Client: The target is a bacterial DUF4844 domain-containing protein.

Target sequence: MTIPEKAISDLDLFKSASKFDQDTVRTFYPGLADPEVKPLLTDLINQSVDDFKEVAVSDQPTEKQFQEKISIGLSRFTPLQLDTEDRARVCAYYEELMDMVGLESSGGILNNWMYGFDPAP

Starting binder sequence: SKAEAEARRKFEAFKAKFDPLLKELEEIIDEADKVATAEEDKSFIALAKQYIAKYKEHAELFEANMLKVSQQSYDQALEGLERSVARAKQLFQN

Backbone model:
């Protein structure tokens, strides 16, 4: 697949940005259920940023490789049993990562993780 | 079938908790909308209304797919909505 020219710089900017803030300007996100885990959850997202960078700079990046990184990244959140607000925020971050590398579909991985089933027809 | 009846029962139990919470959120946001004057407050209320719509859509997806919905998924949705109601109370009622 073709990686956008600015993908790496966008991923680096995203990694430096504060995440899971209670004060959001674009959504009604209530902030984390447990504010004390903000550094942990931010680190988990940023590990996925590094995973995406690894695929993006590889010799022949594929959609499947990125989708595998999404699956791995989400598995880091699953044991935390986040509620739907925090789960939706996590999924929104992965959608941002996908946009930065030009990945059009998670192959149902995000929806399956978000809902516990694939809601697509 | 027995599986379909059980799935319907779980969904209805979920809706019995979900609907009052969503109604409460709607009432808080509607009251805030009536008195909002600052543009930042009006913009934030519009985002909260988008969240209400997303919660309604989520419940519709659960209904359409109830054979596949786990109890954990119902519980996670209720917990998230409870936090949104609590935030709305903090921001707009006290």
């Amino acid at each position: 697949m073709t990686i956008p020219e600015k993908a790496i710089s966008d991923l680096d900017l995203f990694k430096s940005a504060s995440k899971f803030d209670q004060d959001t300007v674009r959504t009604f996100y209530p902030g984390l259920a447990d504010p004390e885990v903000k550094p942990l959850l931010t680190d988990l997202i940023n590990q996925s940023v590094d995973d995406f960078k690894e695929v993006a700079v590889s010799d022949q990046p594929t959609e499947k490789q990125f989708q595998e990184k999404i699956s791995i990244g989400l598995s880091r959140f699953t044991p935390l049993q986040l509620d739907t607000e925090d789960r939706a925020r996590v999924c929104a971050y992965y959608e941002e990562l996908m946009d930065m590398v030009g990945l059009e579909s998670s192959g149902g991985i995000l929806n399956n993780w978000m809902y516990g089933f694939d809601p697509a027809p | 079938s027995k599986a379909e009846a059980e799935a319907r029962r779980k969904f209805e139990a979920f809706k019995a908790k979900f609907d009052p919470l969503l109604k409460e959120l709607e009432e808080i946001i509607d009251e805030a909308d009536k008195v909002a004057t600052a543009e930042e407050d009006k913009s934030f209320i519009a985002l909260a209304k988008q969240y209400i719509a997303k919660y309604k859509e989520h419940a519709e997806l659960f209904e359409a797919n109830m054979l596949k919905v786990s109890q954990q998924s119902y519980d996670q949705a209720l917990e998230g909505l409870e936090r949104s109601v609590a935030r709305a109370k903090q921001l707009f009622q006290n």

Consultant: All the structures and binding effects we discuss are computed predictions, not measurements.

Client: The first variant has R to L at position 87, in the binder's third helix, where the arginine rests against target P30. What happens?

Consultant: Predicted binding is stronger, and the substitution is carried forward. Leucine keeps the contact with target P30 and adds T24 and F28, so a nonpolar side chain probably suits this loop's proline and aromatic ring better than a charged one.

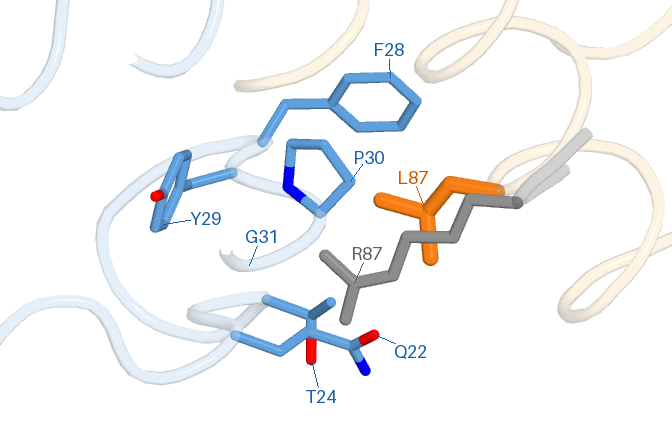
R to L at position 87, with the old side chain in gray, the new one in orange, and target residues including T24, F28 and P30 in blue. The close-ups each come from a single predicted structure, whose polar contacts are dashed; the text counts only contacts that most of the models share.

Client: What about S to M at position 73? The serine touches target G116 and hydrogen-bonds to its backbone.

Consultant: This is predicted to improve binding and joins the best design so far. Methionine gives up the hydrogen bond but lies against target Y115, G116 and F117, and that broader packing may explain the gain.

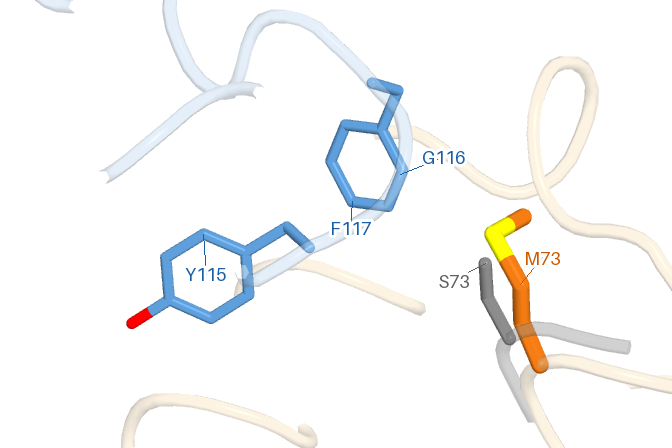
S to M at position 73, beside target Y115, G116 and F117.

Client: Binder Q76 contacts target L82 and D83 and makes backbone hydrogen bonds with T84. How does Q to H at position 76 fare?

Consultant: Predicted binding is reduced, so glutamine stays. Histidine keeps the packing and adds a hydrogen bond to target Q81, but one bond to T84 disappears. The new bond may not compensate for it.

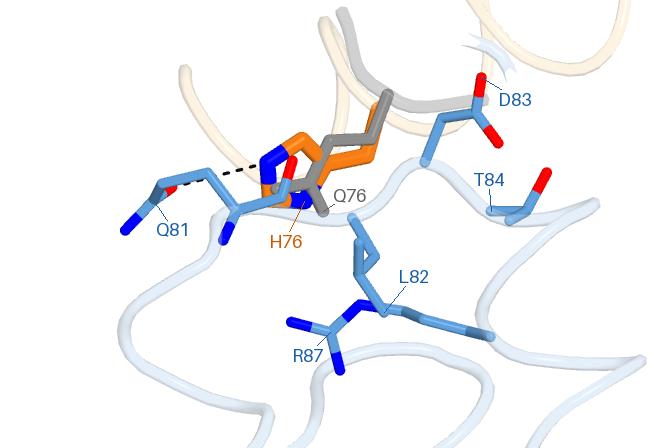
Q to H at position 76, with target Q81, L82, D83 and T84.

Client: Next is R to T at position 83. This arginine lies against target P30 and A33, hydrogen-bonds to the G31 backbone, and forms salt bridges with D83 and D86.

Consultant: The predicted loss is large, and arginine is retained. The variant cannot be placed reliably on the target. Threonine is short and neutral, so it presumably cannot replace the links to the two aspartates.

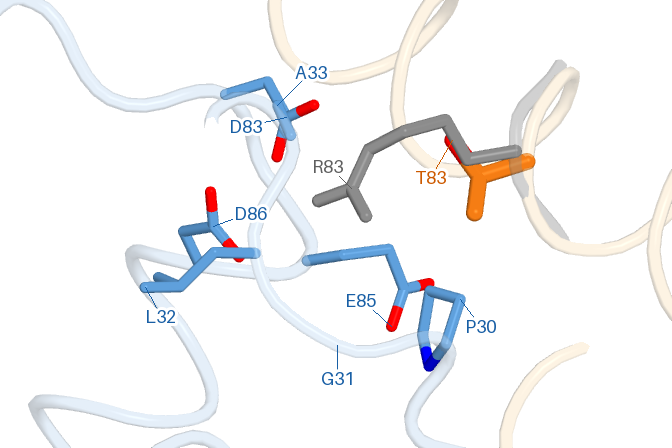
R to T at position 83, overlaid on the earlier pose near target P30, G31, D83 and D86.

Client: In the second helix, binder Y51 leans on target F28. What does Y to K at position 51 do?

Consultant: Predicted binding is much stronger, making this the best design so far. Lysine still touches target F28, but also hydrogen-bonds to its backbone and forms a salt bridge with E85. It seems to serve two purposes, packing with its carbon chain and pairing with its charged tip.

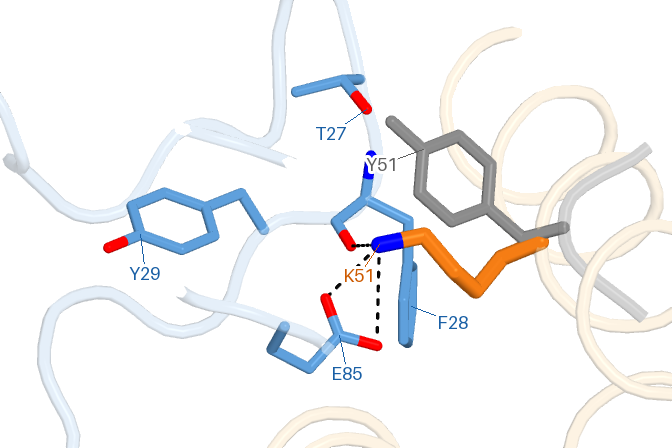
Y to K at position 51, beside target F28 and E85.

Client: One variant combines Q to S at position 72 with L to Q at position 87. Binder Q72 touches target Q81, while L87 meets target Q22, T24, F28 and P30.

Consultant: Together they are predicted to impair binding severely, and neither is kept. No dependable bound arrangement emerges. Losing the leucine's nonpolar packing is a plausible cause, but the two effects cannot be separated.

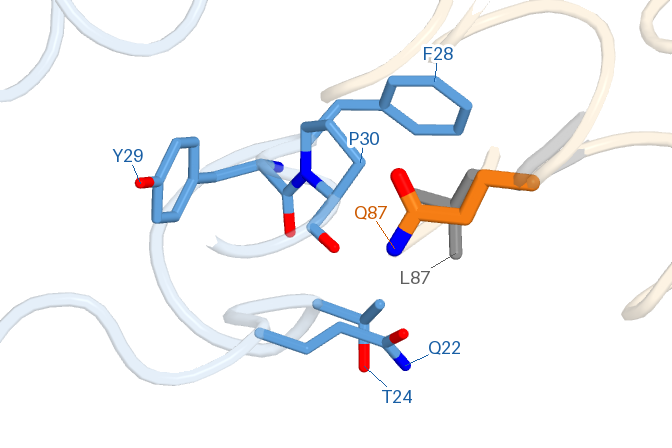
L to Q at position 87, overlaid on the earlier pose near target Q22, T24, F28 and P30.

Client: And R to I at position 83 with L to T at position 91? The arginine bridges target D83 and D86, and the leucine only grazes target T24.

Consultant: Predicted binding is far weaker, so both are dropped. The binder's placement is uncertain here too. I suspect the missing positive charge, given the earlier threonine at position 83, though position 91 could contribute.

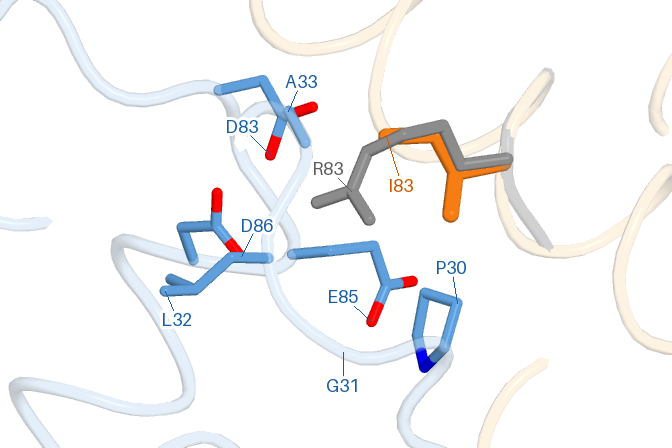
R to I at position 83, overlaid on the earlier pose near target P30, A33, D83 and D86.

Client: How about R to K at position 83, facing those same aspartates and target P30, G31 and A33?

Consultant: Predicted binding is essentially unchanged, and arginine stays. Lysine reproduces both salt bridges, the backbone hydrogen bond and the packing. This suggests that the site needs a long, positively charged side chain and accepts either one.

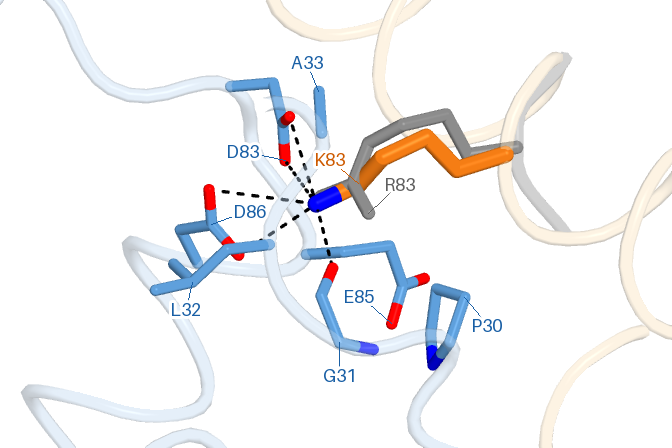
R to K at position 83, with target P30, G31, A33, D83 and D86.

Client: Binder Y55 sits against target T84 and E85 and hydrogen-bonds to the latter. What follows from Y to R at position 55?

Consultant: A large predicted loss, so tyrosine remains. Arginine forms a salt bridge with target E85 but loses the tyrosine's packing, and binder A77 loses its hydrogen bond to target T84. The ring's fit apparently matters more here than a complementary charge.

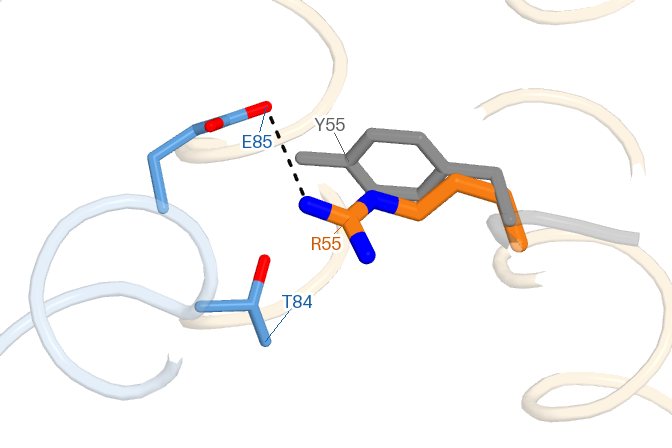
Y to R at position 55, beside target T84 and E85.

Client: Now take L to F at position 25 with F to I at position 44. Binder L25, in the first helix, has no consistent target contact, and F44, in the second, touches target T24 and F28.

Consultant: Predicted binding is improved, and both enter the best design so far. Binder F25 now reaches target F28, while I44 preserves the old contacts. The pair may enclose the target's ring more snugly, although neither substitution can take the credit alone.

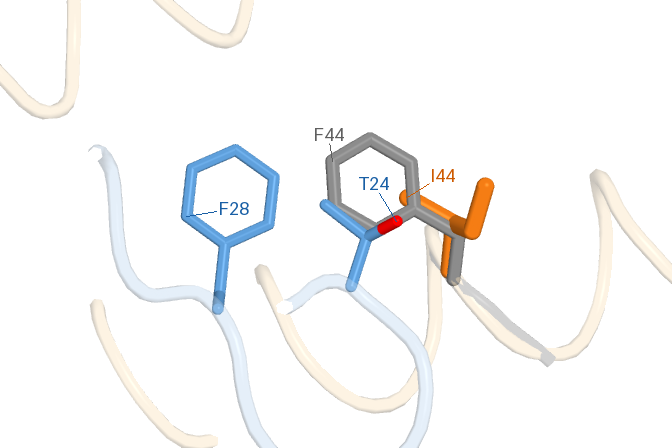
F to I at position 44, with target T24 and F28.

Client: What of F to L at position 62, where the binder's ring meets target F117?

Consultant: There is little change in predicted binding, so phenylalanine is kept. Leucine also contacts target F117, which suggests that nonpolar bulk is enough without a ring.

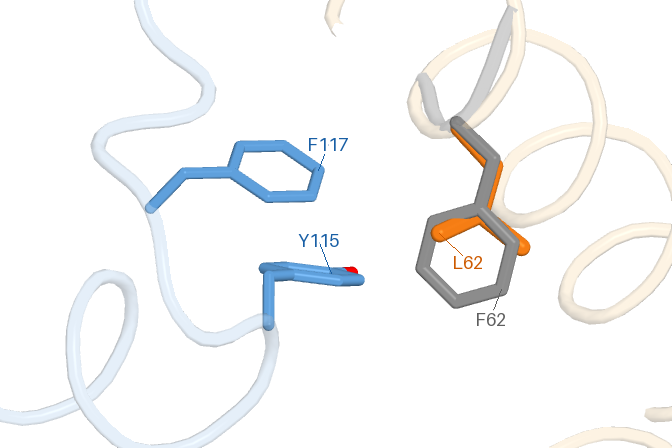
F to L at position 62, near target Y115 and F117.

Client: And I to L at position 44, where isoleucine rests on target T24 and F28?

Consultant: Predicted binding is about the same, and isoleucine stays. Leucine touches the same two residues, so the exact branching seems unimportant.

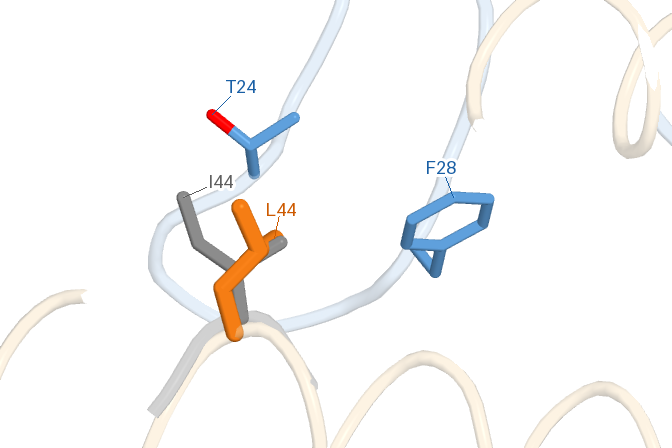
I to L at position 44, beside target T24 and F28.

Client: Binder G80, in the third helix, makes only glancing contact with target D83, T84 and E85. What does G to R at position 80 give?

Consultant: Much weaker predicted binding, so glycine is retained. There is no trustworthy model of this complex. Glycine probably lets the helix approach the target closely, leaving no room for arginine.

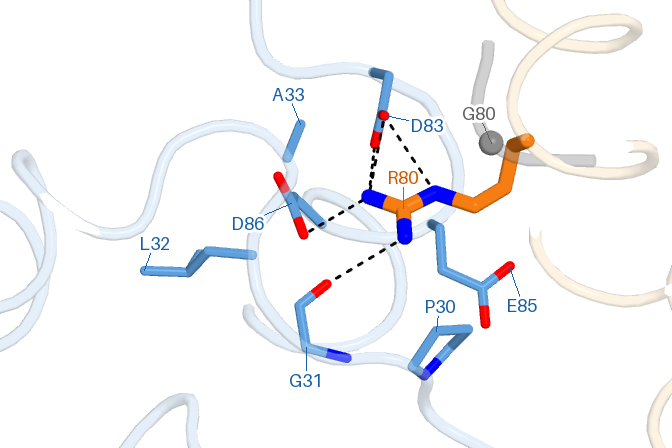
G to R at position 80, with target residues including D83, E85 and D86.

Client: Another variant pairs E to A at position 57 with R to K at position 83. The glutamate has no lasting target contact, and the arginine pairs with target D83 and D86.

Consultant: Predicted binding holds roughly level, and neither is adopted. Alanine likewise stays off the target, and lysine again maintains both salt bridges, consistent with its behavior alone.

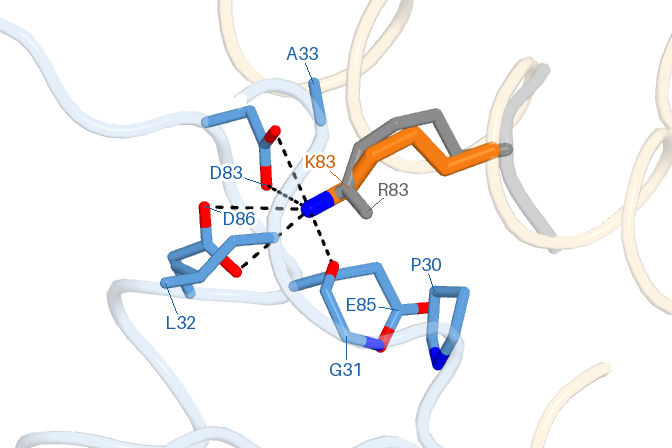
R to K at position 83, near target P30, A33, D83, E85 and D86.

Client: What about L to E at position 47 with L to V at position 91? Binder L47 lies along target V25, R26 and T27, and L91 now touches target F28.

Consultant: The pair leaves predicted binding about where it is, so both leucines stay. Glutamate contacts only target T27, and valine meets T24. Binder I44 and L87 pick up contacts on the same loop, which may offset those lost.

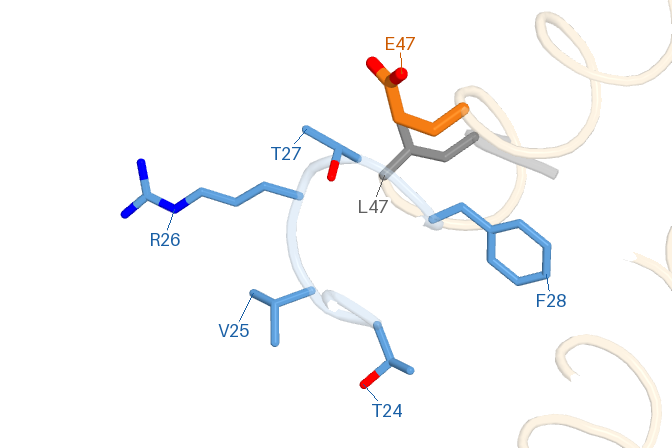
L to E at position 47, beside the target loop from T24 to F28.

Client: And A to Q at position 77 with L to F at position 91? The alanine's backbone hydrogen-bonds to target T84, and the leucine sits against target F28.

Consultant: No clear predicted gain or loss results, and the pair is not carried forward. Glutamine also hydrogen-bonds to target T84, while phenylalanine touches T24 instead of F28. These look like exchanges of comparable contacts.

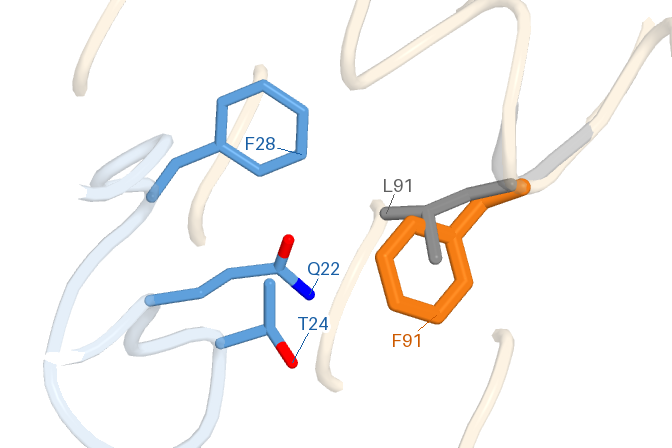
L to F at position 91, with target Q22, T24 and F28.

Client: Which design is best overall?

Consultant: It is the one combining R to L at position 87, S to M at position 73, Y to K at position 51, L to F at position 25 and F to I at position 44. Its predicted binding is much stronger than the starting design's, and its interface is modelled with confidence.

Final binder sequence: SKAEAEARRKFEAFKAKFDPLLKEFEEIIDEADKVATAEEDKSIIALAKQKIAKYKEHAELFEANMLKVSQQMYDQALEGLERSVALAKQLFQN

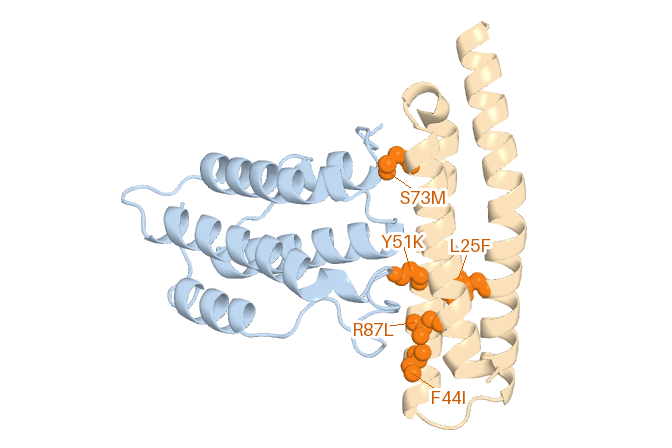
The whole final complex, with the target in pale blue, the binder in pale orange, and side chains that differ from the start as orange spheres.

Client: So what does this target want from a binder?

Consultant: The predictions favor well-placed positive charges at its acidic patch: arginine or lysine at binder position 83 for target D83 and D86, and lysine at position 51 for target E85. Binder Y55 and S84 add hydrogen bonds to that glutamate, while the backbones of binder Q76 and A77 hold target T84.

They also favor nonpolar side chains around two aromatic sites. Binder F25, I44, A48, L87 and L91 surround target F28, and binder L61, F62 and V69 meet target F117, with leucine serving about equally at positions 44 and 62. Methionine is preferred to serine at position 73, although it is not among the final model's contacts. Positions 47 and 91 appear more tolerant, judging only from paired substitutions.

The predictions argue against a short, neutral residue at binder position 83, arginine in place of G80 or Y55, and histidine at position 76. Less certainly, they also disfavor a polar side chain at position 87.